# Side-chain choices in a minibinder against an Afifella PIN-domain protein

Target, a predicted nucleic acid-binding protein from Afifella containing a PIN domain: MSDKARWRAYLDSNFFIRFVESEDERLAPLFAHLEAGLLTLHTSELTLAELLVGPLRTANADLSERYEDIIGASDWLQASPVSREILKRSAEIRATIGNKQPDANHVATAMAEACNVFVSSDKRLKMPETMKRIGLDEVAIEEVWP

Starting binder, 63 residues: MKLLKDKKAVKALKVLVKKFRKEFEALEKKAKGNLSKLSKKERVKYYFMKVFLAYYEKELKKQ

Modelled complex:
Amino acid sequence: MSDKARWRAYLDSNFFIRFVESEDERLAPLFAHLEAGLLTLHTSELTLAELLVGPLRTANADLSERYEDIIGASDWLQASPVSREILKRSAEIRATIGNKQPDANHVATAMAEACNVFVSSDKRLKMPETMKRIGLDEVAIEEVWP
Amino acid sequence: MKLLKDKKAVKALKVLVKKFRKEFEALEKKAKGNLSKLSKKERVKYYFMKVFLAYYEKELKKQ
């Protein structure tokens, strides 16, 4: 029952870099909670744009394709388009709680998807009251999850 | 890890690890060292299972 998940977590580009380039096994608890129906995972099409910069600069077509596969073909991940509504929400976020672009766009997307967790190691990121930031190195620690 | 502290969750994880190990080995045999031989969905599942198994095969042995 996907609408019964306790957590709806937003993932920024650093999650995908660590998942793809480091194959970091410490991310596995996220996948286990997802398989148990306790968690849904969300991101933005903007995240793909951020992920592709490095591989394009180095002409690493295999890495570019791997990111496109993960963002575009993962049954376990919901990647939202950068809609006009999201852009307008991001402006509201910048005007109220802060954050610079692209962060405000990511927070807007997370809010539109009703995420209650934002996975990011950027401690400077400003969260709305409905979301808690959990660092990427903390995702395996049960006590940090709301 | 909450799941590793719950006996019902540990039992479910052991079942899932066995399923994923079987599926993962099948994909490795199909790829024969070249992931481009896999479909896009197969590659995504391969990456997912690789991280999952690396962690849980080790952790469940401690149980």

In the starting model, the binder's helix 2 lay across a hydrophobic target patch including F19, A28, F31, A32 and W76, bordered by the acidic E23, E25, E35, E65, D69 and D75. The binder's N-terminal loop reached target H33 and E142, and its helix 1 touched target E35.

Every structure and binding effect here was computed, not measured. Each step modified the best design so far, called the baseline, and substitutions always refer to the binder.

## The N-terminal loop and helix 2

Step 1 combined K2N, R43K and Y55L. Binder K2 had rested against target E142, near the like-charged R6. R43 had formed salt bridges with target E65 and D69, and Y55 had covered target E25, A28 and P29. Against the baseline, predicted binding was far worse. No reliable pose emerged, so the cause could not be traced.

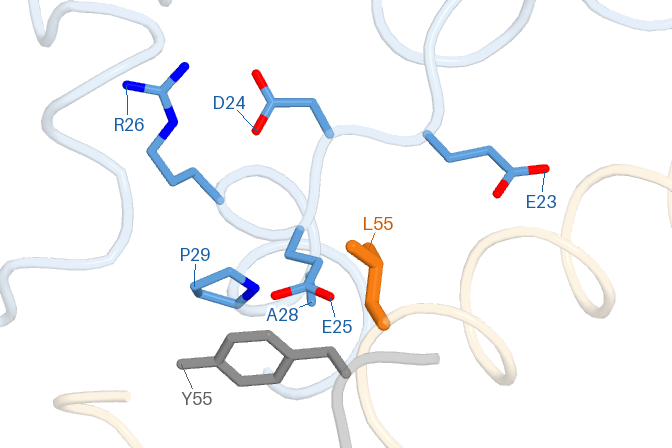
Y55L beside target E25, A28 and P29, with the old side chain gray, the new one orange and target residues blue, as in all close-ups. Only one of the repeated predictions is pictured each time, with dashes for its possible hydrogen bonds; the text goes by what most predictions agree on, which may be fewer bonds.

Step 2 tried L3K, R43Q and V44R. Binder L3 had touched target A32 and H33, V44 had sat against target D69, I70, A73 and S74, and R43 had its salt bridges. The predicted outcome was a large loss of affinity, again without a dependable pose. Glutamine cannot form salt bridges, and arginine may have been too bulky for position 44.

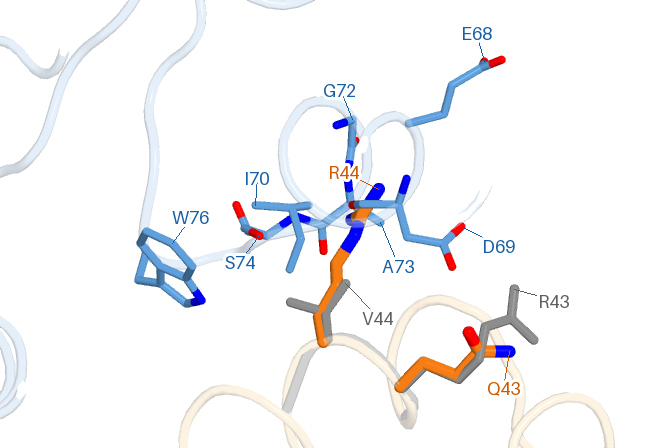
V44R and R43Q overlaid on the baseline pose, near target D69, I70, A73 and S74.

Step 3 paired K2L, at the lysine beside target E142, with F48M, whose ring had contacted target F31, L34, E35 and W76. Through these substitutions, predicted affinity rose, and both entered the baseline. Binder L2 nestled against target A32, H33 and L38, with a backbone hydrogen bond to H33, while M48 retained only target F31. Trading a repelled charge for nonpolar packing plausibly helped, although neither substitution was tested alone.

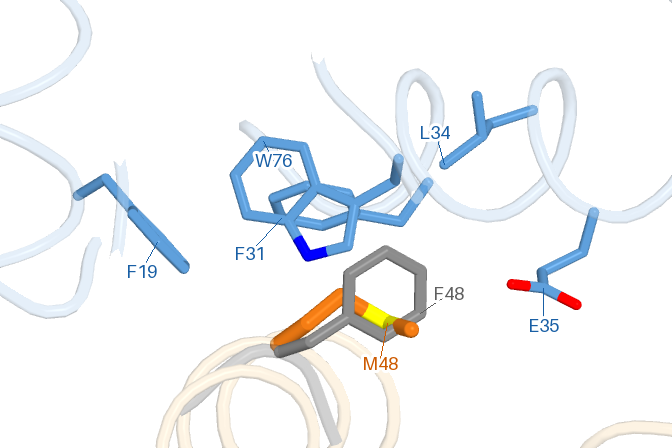
F48M among target F19, F31, L34, E35 and W76.

## Helix 1 and the face opposite target F31

Step 4 made V15A and M49L, at residues with no lasting target contact. For predicted binding, the pair was detrimental and was dropped. Neither new residue engaged the target, but binder V51 lost target F31. Altered packing within the binder may have been responsible, since the contacts offered no direct explanation.

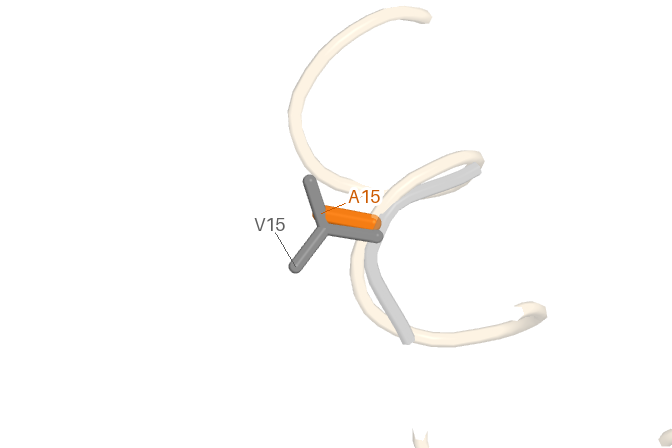
V15A, with no target residue close enough to draw.

Step 5 introduced K41Q and V51T. Binder K41 had paired with target D75, and V51 had touched target F19, E23, E25, A28 and F31. With these, the binder was predicted to grip the target less well. Its Q41 found no stable partner, and T51 let go of target F19 and E23. The missing salt bridge was a plausible cost, but the two effects could not be separated.

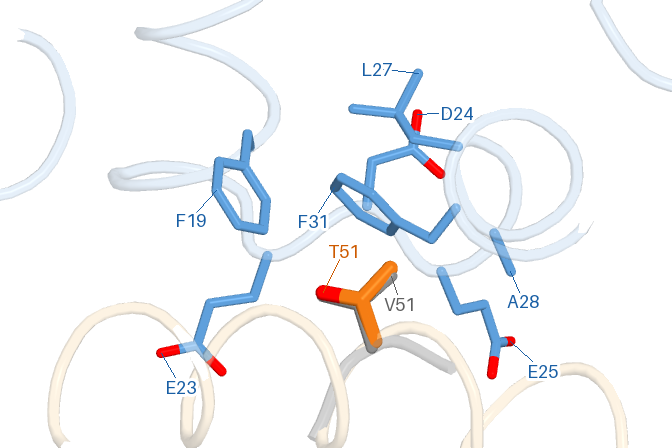
V51T near target F19, E23, E25, A28 and F31.

Step 6 brought together L3I, M48K and V51I. Binder L3 now lay against target E142, while M48 and V51 both touched target F31. Where these changes were made, predicted affinity slipped. Binder I3 moved to target A32 and H33, and I51 lost target F31. K48 formed a salt bridge with target E35, but binder K41 lost its own with target D75. Placing a charge against target F31 and W76 may have cost more than the new pairing returned.

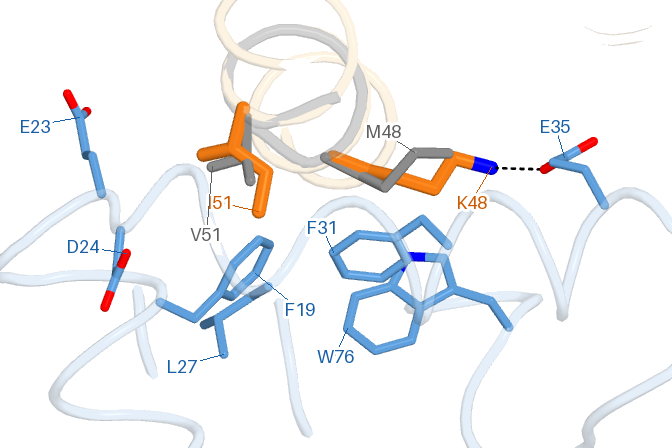
V51I and M48K near target F19, F31, E35 and W76.

Step 7 tested L16V, M48F and Y56M. Binder L16 had leaned on target E35, M48 on target F31, and Y56 on target A28, P29 and A32. The variant was computed to bind far worse than the baseline. Its F48 recovered the starting contacts, but V16 scarcely reached target E35 and M56 kept only target A32. Losing the tyrosine's broad cover may have mattered, and extra contacts at position 48 did not rescue the combination.

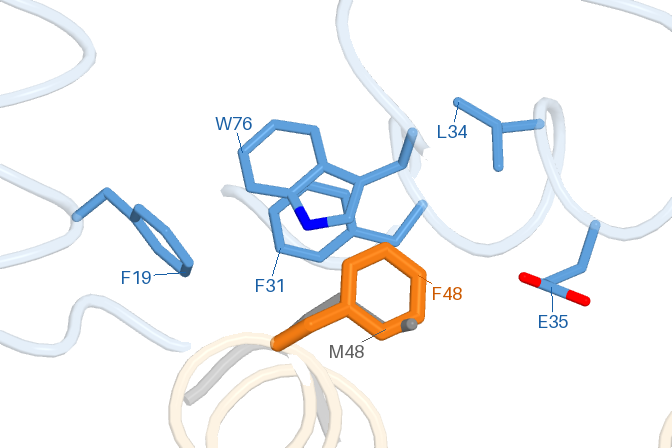
M48F among target F19, F31, L34, E35 and W76.

Step 8 combined L2V, K50F and Y56D. Binder L2 had fitted against target A32, H33 and L38, K50 had paired with target E23, and Y56 had covered target A28, P29 and A32. The prediction was a large loss of affinity, with no trustworthy pose. An aspartate facing nonpolar residues on an acidic target was one likely liability.

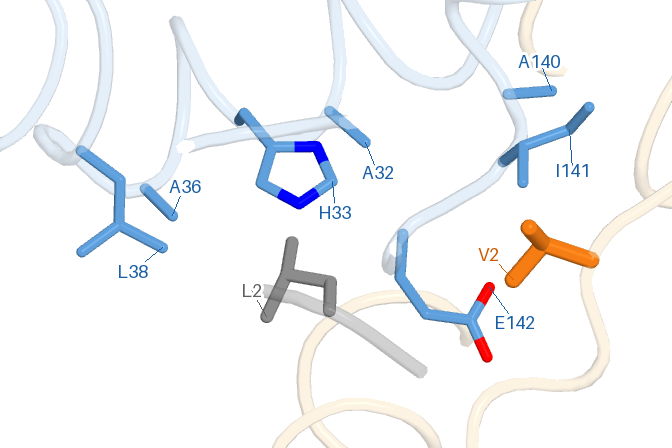
L2V overlaid on the baseline pose, near target A32, H33, L38 and E142.

## The middle of helix 2 and its flanks

Step 9 made V17T, V44S and V51T. Binder V17 had no persistent target contact, V44 had touched target D69, I70, S74 and W76, and V51 had sat by target F19, A28 and F31. Through this set, computed affinity rose, and all three joined the baseline.

Binder S44 hydrogen-bonded to target S74 and W76, suggesting that a small hydroxyl suited this loop. T17 stayed off the interface, T51 kept target F19 this time, and K40 gained a salt bridge with target D69. V51T had also appeared in step 5, so its own value remained uncertain.

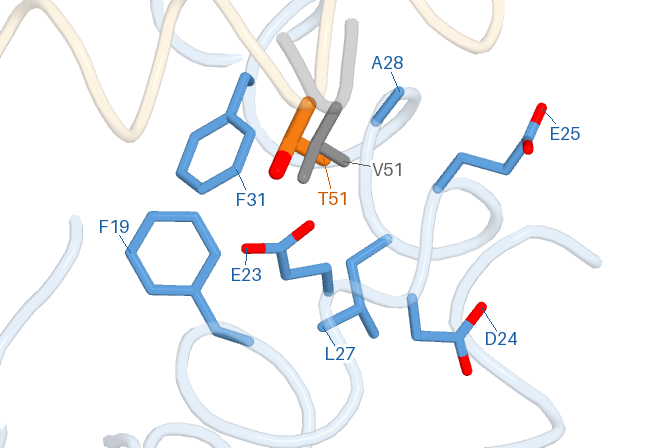
V51T beside target F19, E25, A28 and F31.

Step 10 introduced K50W and F52W. Binder K50 had a salt bridge with target E23, and F52 lay on target F31 and A32. As far as predicted binding went, the pair was detrimental. Binder W50 touched target E23 without charge pairing, and W52 additionally reached target E35. Meanwhile, binder T51 lost target F19 and Y56 lost target P29, so the bulky rings may have displaced their neighbors.

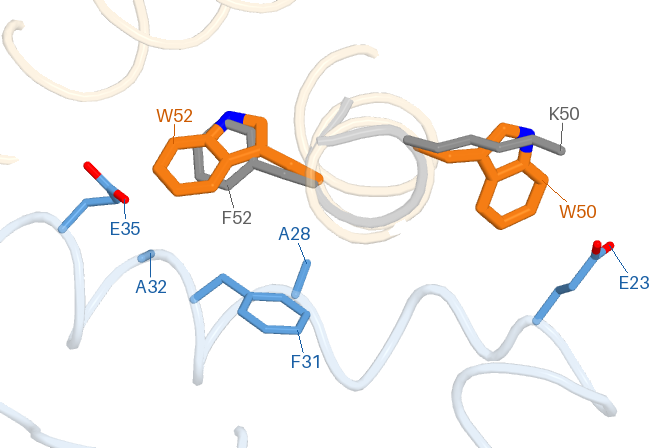
F52W and K50W near target E23, F31, A32 and E35.

Step 11 tried L13Y, K40M and A54F. Binder L13 and A54 had only grazed target A32 and E25, respectively, while K40 paired with target D69. With these, the binder was expected to grip far less well. Y13 and F54 made fuller contact with those partners, and M40 lay against target E68, D69 and A73, but the salt bridge vanished and binder T51 lost target F19 and E25. Greasy side chains were probably a poor match for the acidic rim.

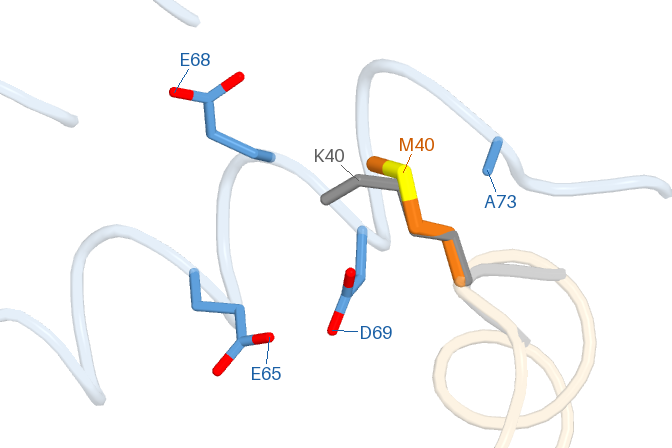
K40M near target E65, E68, D69 and A73.

Step 12 combined L16I, N34D and F52Y. Binder L16 had touched target E35, N34 had no regular partner, and F52 had rested on target F31 and A32. Where these were made, predicted affinity climbed, and the variant became the baseline. Binder I16 extended to target A36, Y52 preserved the aromatic packing, and D34 remained uninvolved. Binder K19 also gained a salt bridge with target E35. Better seating of helix 1 may have explained the gain, though no substitution was isolated.

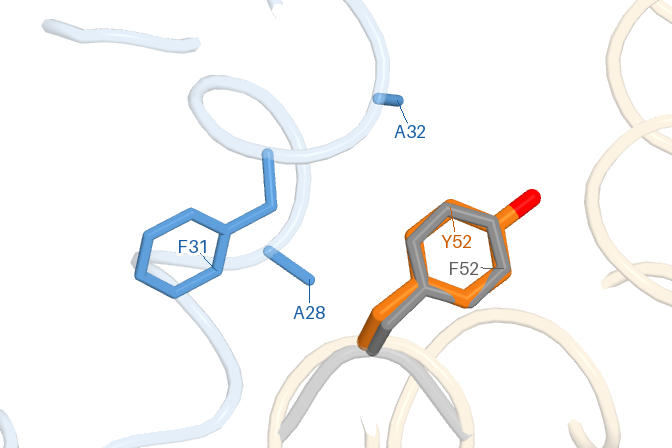
F52Y beside target A28, F31 and A32.

## The acidic rim and the nonpolar surface within it

Step 13 made R43Y, A54R and Y56M. Binder R43 had bridged target E65 and D69, A54 had brushed target E25, and Y56 had covered target A28, P29 and A32. Relative to the baseline, modelled binding was far worse. Binder Y43 hydrogen-bonded to target R66 and R54 paired with target E23, while M56 again kept only target A32. The new polar contacts apparently could not replace the original salt bridges and ring packing.

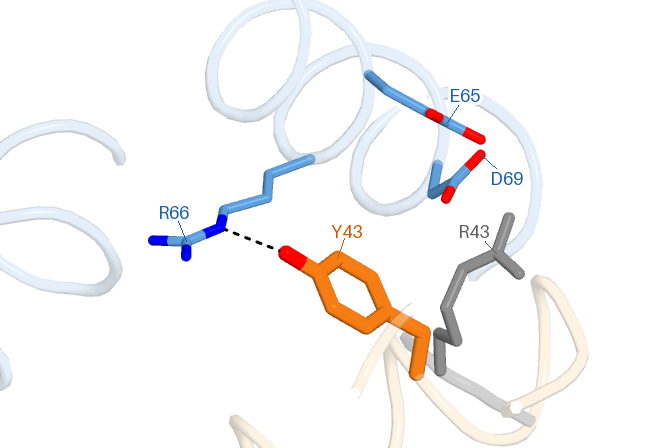
R43Y near target E65, R66 and D69.

Step 14 tested L2M, M48K and Y52E. Binder L2 had occupied its niche by target H33, M48 had touched target F31 and W76, and Y52 had covered target F31 and A32. The predicted result was a large loss of affinity, and the model settled on no convincing pose. Burying charges against the hydrophobic patch was a likely cause.

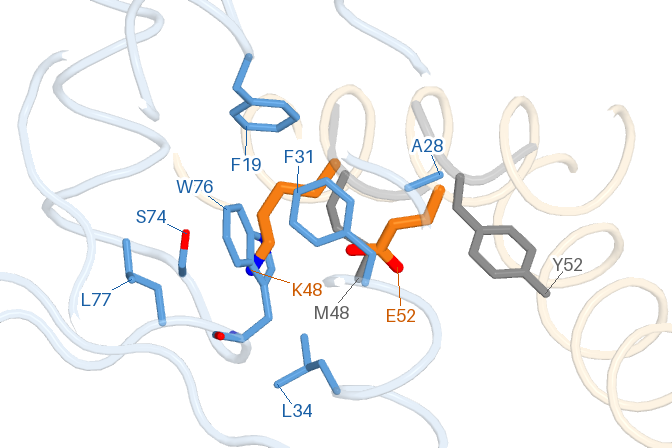
Y52E and M48K overlaid on the baseline pose, near target F31, L34 and W76.

Step 15 paired K45E with K50R. Binder K45 had hardly touched target W76, and K50 had paired with target E23. Through these changes, predicted affinity held roughly steady, and the baseline was retained. Binder R50 kept the salt bridge but approached target R66, while E45 sat near target D75. These like-charge encounters may have been exposed enough for water to screen them.

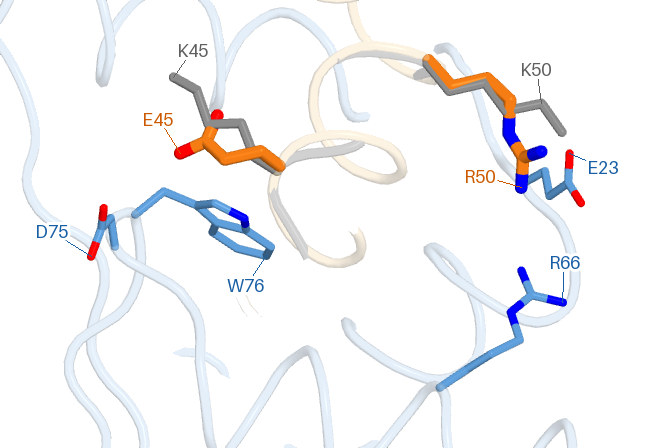
K50R and K45E near target E23, R66, D75 and W76.

Step 16 introduced L2V, Y52S and K58S. Binder L2 had lain against target A32, H33 and L38, Y52 against target F31 and A32, and K58 had paired with target E25. For predicted binding, the set was strongly detrimental. Binder V2 shifted to target E142 without the backbone hydrogen bond, S52 only skimmed target A28 and F31, and S58 lost its partner. The shorter side chains seemingly lacked the necessary reach.

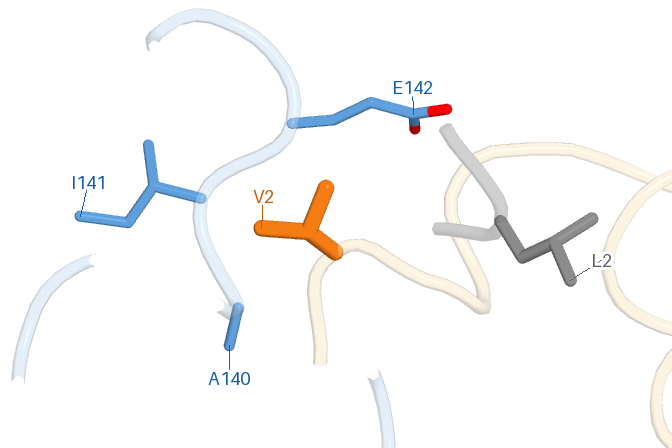
L2V near target A140, I141 and E142, with the old binder overlaid on the new pose.

Step 17 combined Y47E, Y56R and K58R. Binder Y47 had rested on target R66 and I70, Y56 on target A28, P29 and A32, and K58 had bridged to target E25. With these, the predicted grip was far weaker. Binder E47 formed a salt bridge with target R66 but lost I70. R56 made no lasting contact, and R58 barely reached target E25. The new charge pair probably could not compensate for the lost aromatic packing.

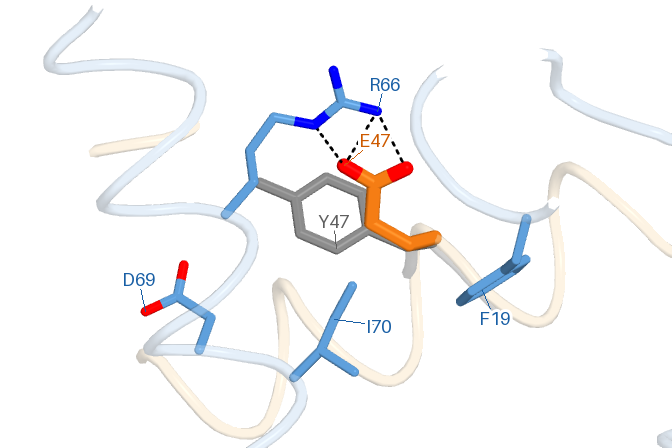
Y47E near target F19, R66, D69 and I70.

## The interface as a whole

The best design came from step 12 and carried K2L, L16I, V17T, N34D, V44S, F48M, V51T and F52Y. It was predicted to bind far better than the start, with a confidently modelled interface.

Its sequence: MLLLKDKKAVKALKVITKKFRKEFEALEKKAKGDLSKLSKKERSKYYMMKTYLAYYEKELKKQ

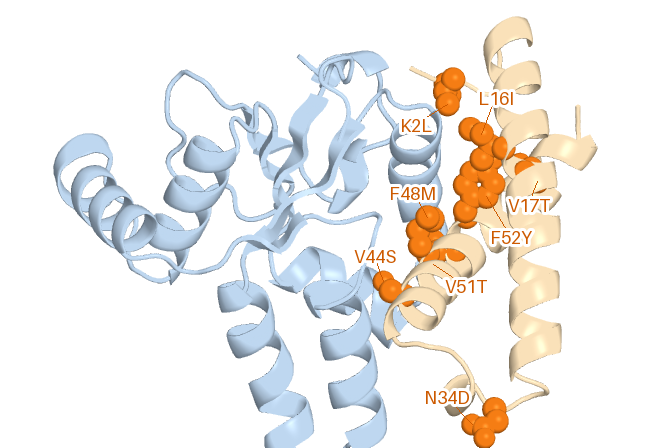
The final complex, with the target pale blue, the binder pale orange and side chains that differ from the start as orange spheres.

Because substitutions always came in groups, the preferences at single positions are inferences. The predictions favor an uncharged center on helix 2: M48 and a compact T51 against target F31, with aromatic rings at binder positions 47, 52, 55 and 56. Every variant that replaced Y56 was predicted to bind far worse. They also favor leucine at binder position 2 beside target H33, a hydrogen-bonding serine at 44 beside target S74 and W76, and isoleucine at 16 against target E35 and A36.

Around that center, the predictions favor positive charges facing the target's acids: binder K19 with target E35, K40 with D69, K41 with D75, R43 with E65 and D69, lysine or arginine at 50 with E23, and K58 with E25. They disfavor charges on the hydrophobic patch, bulky replacements at binder positions 50 and 54 other than arginine at 50, and new contacts bought at the expense of established ring packing or salt bridges.